A nanobody against an Actinomycetota DUF4307 domain

The target, a DUF4307 domain-containing protein: MSVEFDYNDRYGIKPANRWRPVALSILIAGTAWLLWAGLHHARPEITSRLISFEVSSDREIVIRYEATRRDPDRKLTCTLVARDIEKLIVGQIDDVVPAGESQINRSTPIPTRNLAATASVLRCL

The starting nanobody: QVQLVETGGGLVQAGGSLRLSCAASGSTSSIKLVGWFRQAPGKEREFVATILWSNGRAYYADSVKGRFTISRDNGKNMVYLQMHSLKPEDTAIYYCAANRGYNYLYDYYYDYWGQGTQVTVSS

Co-folded model of the target and the binder:
Amino acid sequence: MSVEFDYNDRYGIKPANRWRPVALSILIAGTAWLLWAGLHHARPEITSRLISFEVSSDREIVIRYEATRRDPDRKLTCTLVARDIEKLIVGQIDDVVPAGESQINRSTPIPTRNLAATASVLRCL
Amino acid sequence: QVQLVETGGGLVQAGGSLRLSCAASGSTSSIKLVGWFRQAPGKEREFVATILWSNGRAYYADSVKGRFTISRDNGKNMVYLQMHSLKPEDTAIYYCAANRGYNYLYDYYYDYWGQGTQVTVSS
């Protein structure tokens, strides 16, 4: 007579939760790291947005844009582009914003080689 | 003020050609651009083409580039839209519009409008 027996799911039960404090610590540290990284990326140092543009001639478009800097002593250089209806760049300049206020509204002419359809802020650094 | 009158619309077979005319009258000295918009049933009015009054340089929407030609008669208050290789998708009411400024892409930039002419392209 064999006394062999079928093992069942009971022996698969994990015994002690000694690894739970270690796993919890890793989870907390990982969550804290993600929160820190998320807060770091959620507060950009420089932002910009387009307000409007007006095509003043077949060789010029005036862009109005807003720029915001966290550090008002930081000089900004905003790259402004003008495009025609085929989305080809017809003008591009760098607009230098001196230190001063943290939130700036600017109205800047962009010279173009052809009639522009739109203007935009490419980036501010 | 400026008055615009479109003519030349009608029914044409796909692949056919049609020429639209726009006669401008009144105080045209302030006009910088004259252009064409179209509105198909159930769609928003869209830009087709525009021409600079001063030098005759033309600008076209991608959907019509190479098929349509906008032109201006010398010393005249006439603007033409020559349409070739017409497709059923070109079926719309075509509007002539005049602009005292240089912003040309959207209909709200244009100060004066014609009543429109129907263009129907059958397959």

The site comprised target strand residues F53 to S57, A117 and T118, and loop residues D58, I85 to K87 and N114 to A116. The nanobody met it with CDR3 residues Y102 to L105, CDR2 residues L52, R57 and Y59, and framework residues F47 and K65. Numbering is sequential along each chain, not by an antibody scheme, and all changes were in the nanobody. Every structure and binding effect described here was computed, and none was measured.

1. R57Q/Y59V, both in CDR2, was predicted to bind far worse than the starting design. R57 had hydrogen-bonded to target N114, though close to the like-charged target R59, and Y59 had rested on target L115. The shorter side chains may have fallen short of these partners, but no reliable pose emerged to show it.

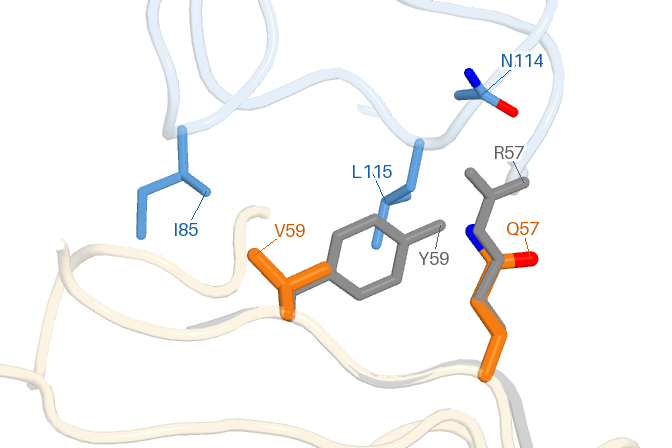
R57Q/Y59V overlaid on the earlier pose near target I85, N114 and L115, with old side chains gray, new ones orange and target residues blue. Dashes in these pictures mark polar contacts in a single prediction; the discussion ignores those that don't recur across predictions.

2. With Y59F/Y102I, predicted binding was greatly reduced. Y102 in CDR3 had lain across target V55, S56, S57 and L115. Isoleucine branches close to the backbone and may have fitted that surface poorly, whereas phenylalanine at 59 removed only a hydroxyl. The complex could not be modelled with confidence.

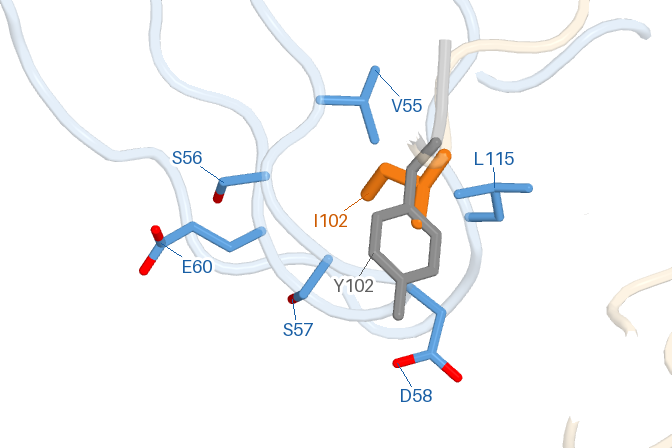
Y102I overlaid on the earlier pose, beside target V55 to D58 and L115.

3. The calculation strongly disfavored Y102R/Y104F. Y104 had hydrogen-bonded to the backbone of target I85 and packed against I85, L115, A116 and A117. Phenylalanine cannot make that side-chain bond, and arginine brought a charge near the hydrophobic V55 and L115. With no dependable pose, neither could be singled out.

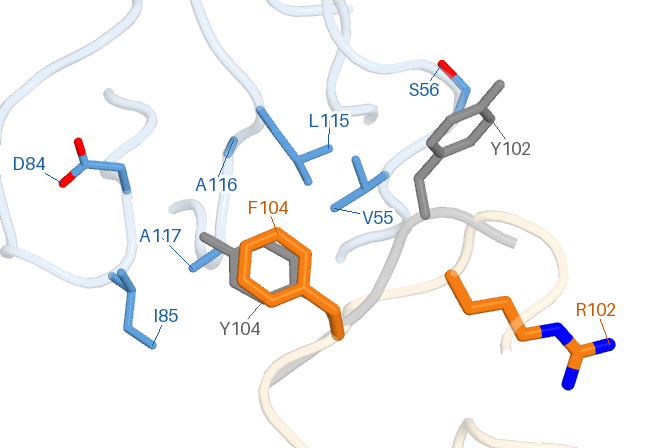
Y102R/Y104F overlaid on the earlier pose, with target V55, S56, I85 and L115 to A117.

4. Y102L/Y104M was predicted to bind more tightly and became the current lead. L102 kept contact with target V55 and S57, and M104 with I85 and L115, without the tyrosine's hydrogen bond. Nanobody N103, already bonded to the backbone of target V55, added a bond to that of F53, and Y59 reached target I85. R57 lost its bond to target N114, and K65 its packing on target E86. The slimmer side chains may have let CDR3 settle closer to the strand.

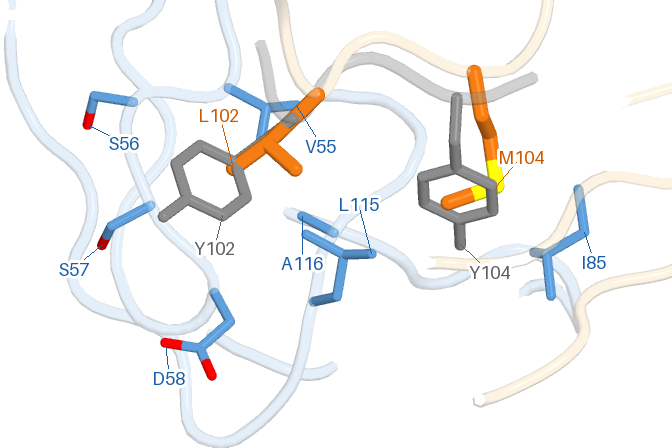
Y102L/Y104M among target V55 to D58, I85, L115 and A116.

5. L105P/Y109W was expected to be a much weaker binder than the current lead, and gave no credible pose. L105 had sat against target I85 and A117, while Y109 only grazed target F53. Proline shortens the side chain and constrains the backbone, so it may have distorted CDR3, although the bulky tryptophan could also have interfered.

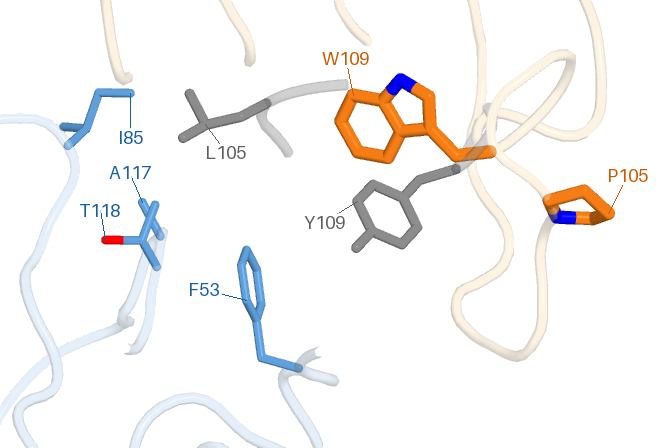
L105P/Y109W overlaid on the earlier pose, near target F53, I85, A117 and T118.

6. Predicted binding fell steeply with L102Y/L105I. The restored tyrosine covered target V55 to D58 and L115, I105 kept the leucine's partners, and nanobody L52, R57 and M104 all gained contacts. However, N103 lost its bond to the backbone of target F53. That bond may have mattered more than the added packing.

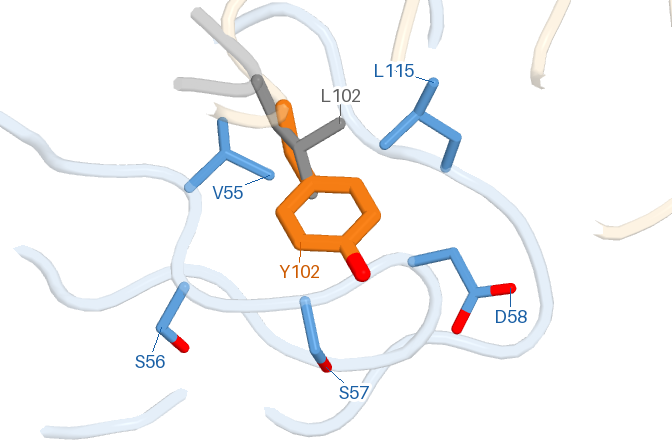
L102Y beside target V55 to D58 and L115.

7. R57E/L105Q was heavily disfavored by the calculation, which could not place the nanobody with confidence. R57 by now only brushed target N114, so it had little contact to lose, though its charge was reversed. Glutamine put a polar amide where leucine had met target I85 and A117, a plausible mismatch.

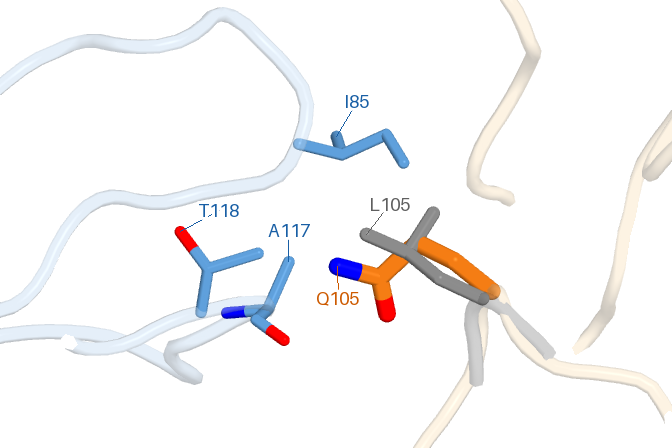
L105Q overlaid on the earlier pose, near target I85, A117 and T118.

8. Y59F/Y106I was predicted to bind more weakly. F59 packed on target I85 and L115 as the tyrosine had, and position 106 in CDR3 stayed at the fringe of target F53. Nanobody Y109 even gained a hydrogen bond to the F53 backbone. The contacts did not explain the loss.

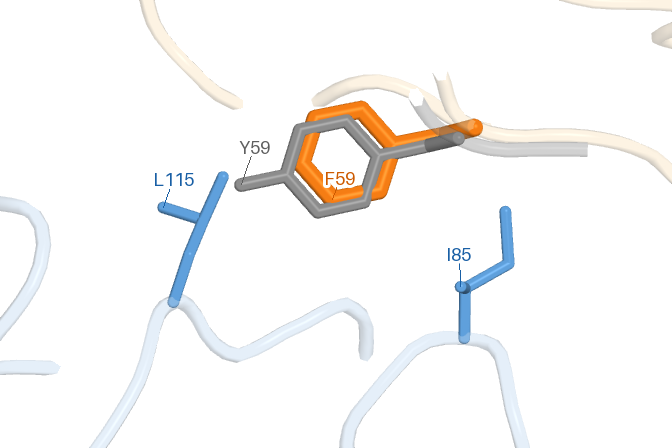
Y59F against target I85 and L115.

9. For L102F/L105N, the calculation predicted far worse binding and found no convincing pose. The leucines had covered target V55 and S57 from position 102, and I85 and A117 from 105. Asparagine is near leucine in size but polar, and probably suited the latter pair poorly; the ring at 102 may have added to the cost.

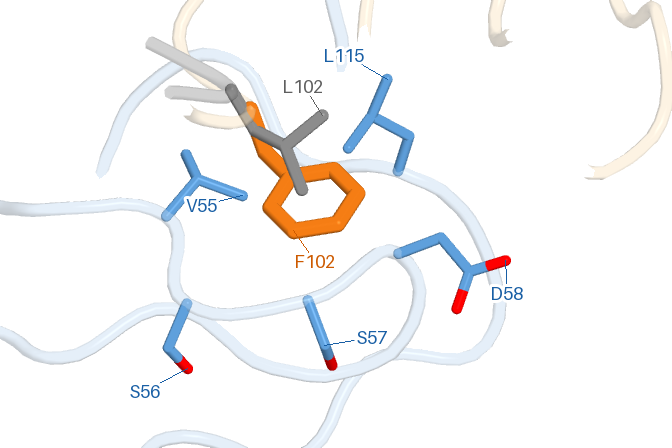
L102F beside target V55 to D58 and L115.

10. G101R/D111N, both in CDR3, improved predicted binding and was carried forward as the current lead. Neither original residue had touched the target consistently. R101 now formed a salt bridge with target E54, while N111 stayed out of contact. The bridge was the likeliest cause, but removing a negative charge at 111 may also have helped beside this acidic strand.

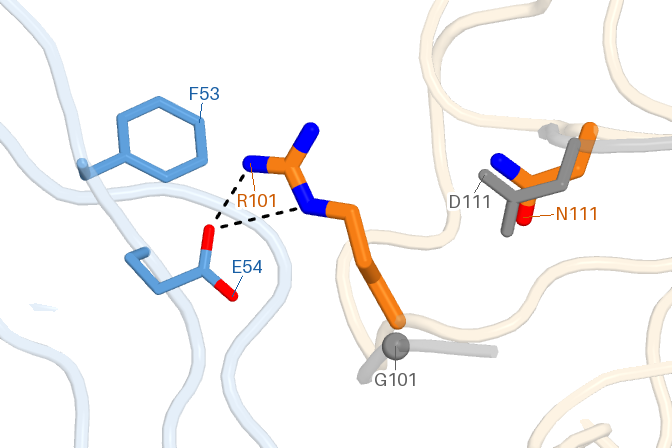
G101R/D111N near target F53 and E54.

11. S29D/R57K left predicted binding essentially unchanged and was not kept. Position 29 in CDR1 made no steady contact before or after, and K57 gave up the arginine's faint touch on target N114. That contact appeared dispensable.

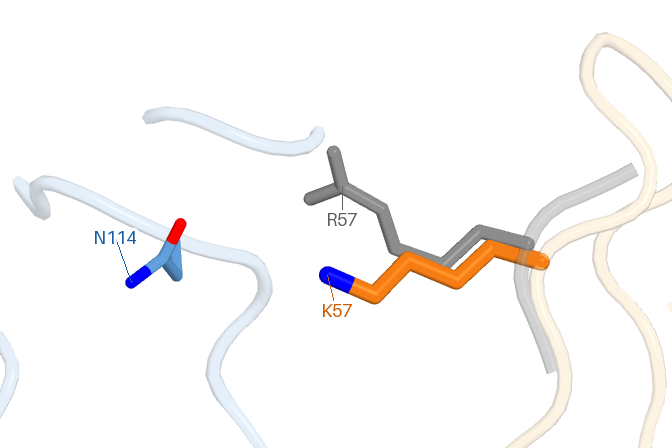
R57K near target N114.

12. R101K/L105G was predicted to bind far more weakly, with no trustworthy pose. Lysine kept the charge with which R101 had paired with target E54, albeit with shorter reach. Glycine removed the whole side chain from target I85 and A117 and would loosen the loop, making it the more likely cause.

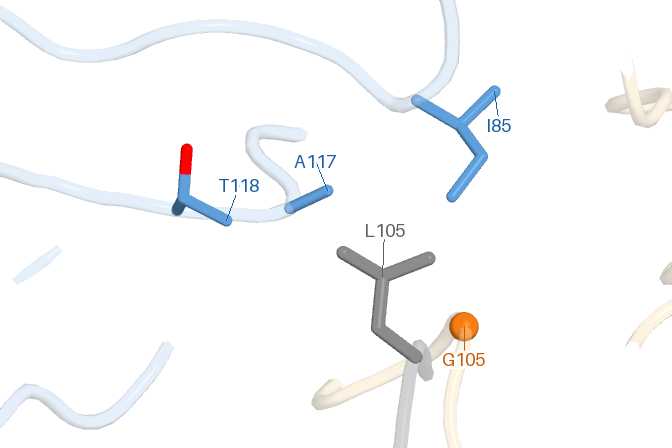
L105G near target I85, A117 and T118.

13. A large drop in predicted binding followed R57H/L102V, and the pose became uncertain. R57 had been marginal at target N114, whereas L102 had packed on target V55 and S57. Valine is shorter and, like isoleucine, branched at the beta carbon, so it may have been unable to reproduce that fit.

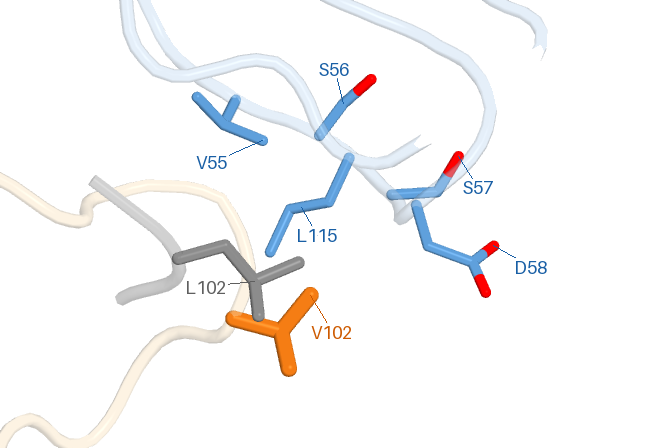
L102V overlaid on the earlier pose, beside target V55 to D58 and L115.

14. L102I/N103Q was expected to be a far weaker binder. N103 had bonded to the backbone of target F53 and V55 while packing on E54 and V55. Such bonds depend on exact spacing, which glutamine's extra methylene could upset, and isoleucine again moved the branch at 102. No firm pose was available to separate the two effects.

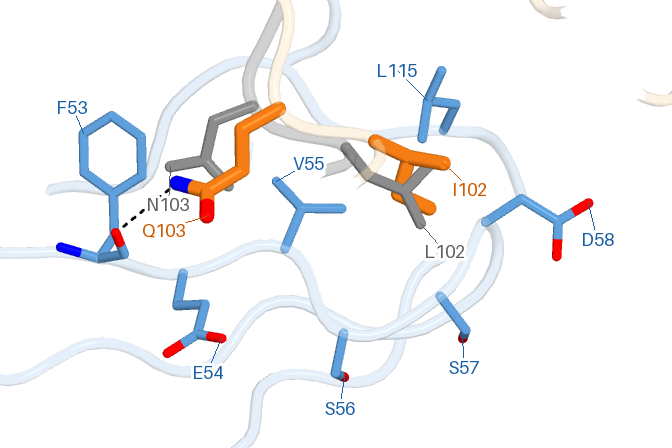
L102I/N103Q along target F53 to D58, with L115.

15. The calculation went strongly against L105T/Y106N and did not settle on a pose. Y106 had only skimmed target T118, but L105 had covered target I85 and A117. Threonine, smaller and partly polar, probably served that hydrophobic patch less well.

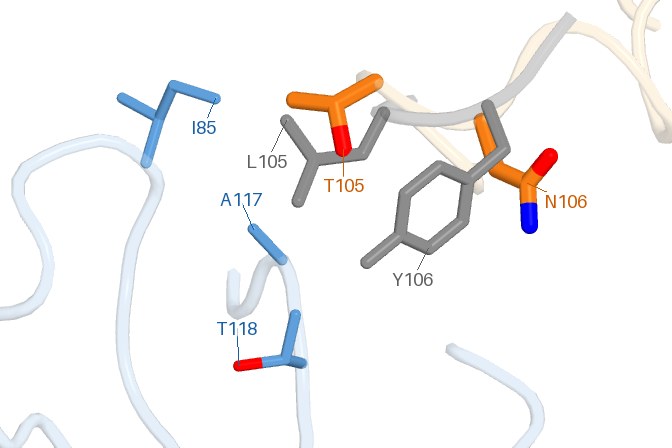
L105T/Y106N overlaid on the earlier pose, near target I85, A117 and T118.

16. With L102Q/N103V, predicted binding was again much reduced, and no reliable complex was obtained. Valine has no side-chain groups to bond with the backbone of target F53 and V55, and glutamine made the residue facing V55 and S57 polar. Either could have weakened the hold on the strand.

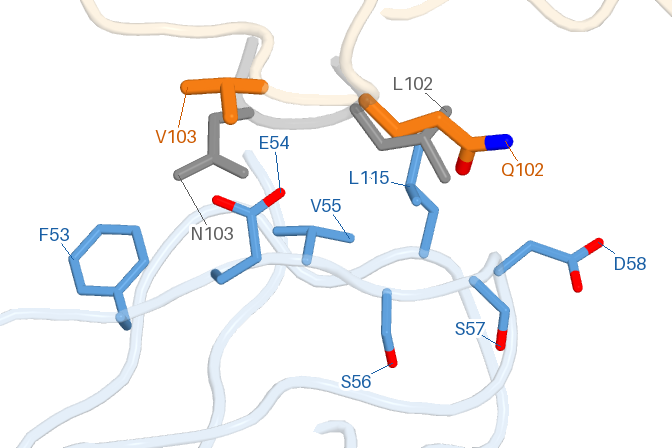
L102Q/N103V overlaid on the earlier pose, along target F53 to D58, with L115.

17. L102R/Y109Q was predicted to bind worse. Yet R102 packed on target V55, S56, S57 and L115, bonded to the S56 backbone and formed a salt bridge with D58. R101 added packing on target E54, and Q109 remained marginal at target F53. The contacts did not account for the result, though the cost of desolvating and ordering an arginine may have offset them.

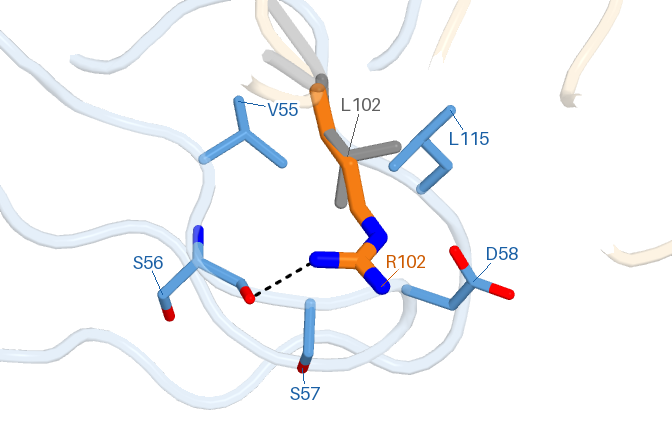
L102R beside target V55 to D58 and L115.

18. S29D/Y109N was favored by the calculation and became the current lead. D29 made no steady contact, and N109 lost the tyrosine's slight touch on target F53, so no new contact at either position explained the gain. S29D had brought no benefit alongside R57K, which pointed tentatively to Y109N.

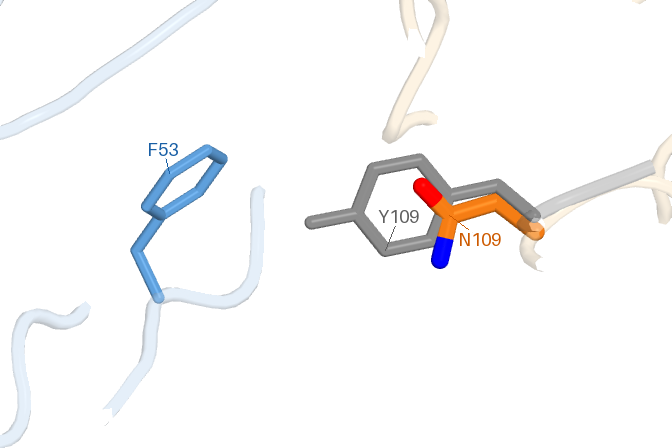
Y109N near target F53.

Candidate 18 was the best design overall, carrying S29D/G101R/Y102L/Y104M/Y109N/D111N. It was predicted to bind far better than the starting nanobody, with moderate confidence in the modelled interface.

Its sequence: QVQLVETGGGLVQAGGSLRLSCAASGSTDSIKLVGWFRQAPGKEREFVATILWSNGRAYYADSVKGRFTISRDNGKNMVYLQMHSLKPEDTAIYYCAANRRLNMLYDYNYNYWGQGTQVTVSS

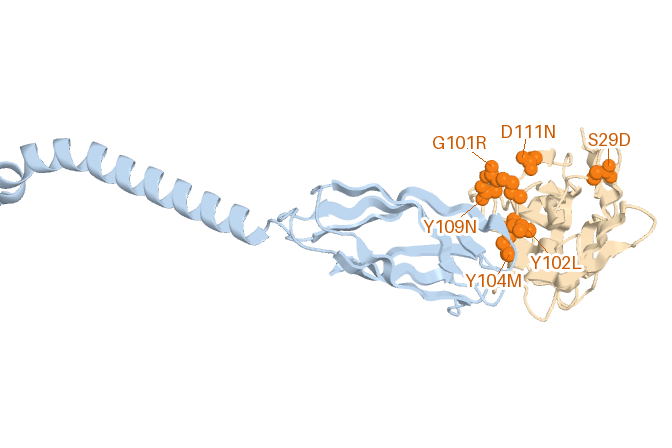
The final complex, with the target pale blue, the nanobody pale orange and side chains that differ from the start as orange spheres.

The predictions favored an interface carried by CDR3 positions 101 to 105. Along the target strand, they favored arginine at 101 to pair with E54, leucine at 102 against V55, S57 and nearby L115, and asparagine at 103 to bond with the backbone of F53 and V55. The target's hydrophobic patch of I85, L115 and A117 was best served by methionine at 104 and leucine at 105, supported by nanobody F47 and Y59. At the rim, framework D62 and K65 formed salt bridges with target K87 and E86.

The predictions argued against replacing L102, N103 or L105. Every candidate that did so fared worse, even with a close relative such as isoleucine, although changes always came in pairs and individual effects remained inferences. Larger residues at 102 made more contacts without improving predicted binding. What the calculation favored was moderately sized hydrophobic side chains around an asparagine bonded to the target strand, with complementary charges at the edges.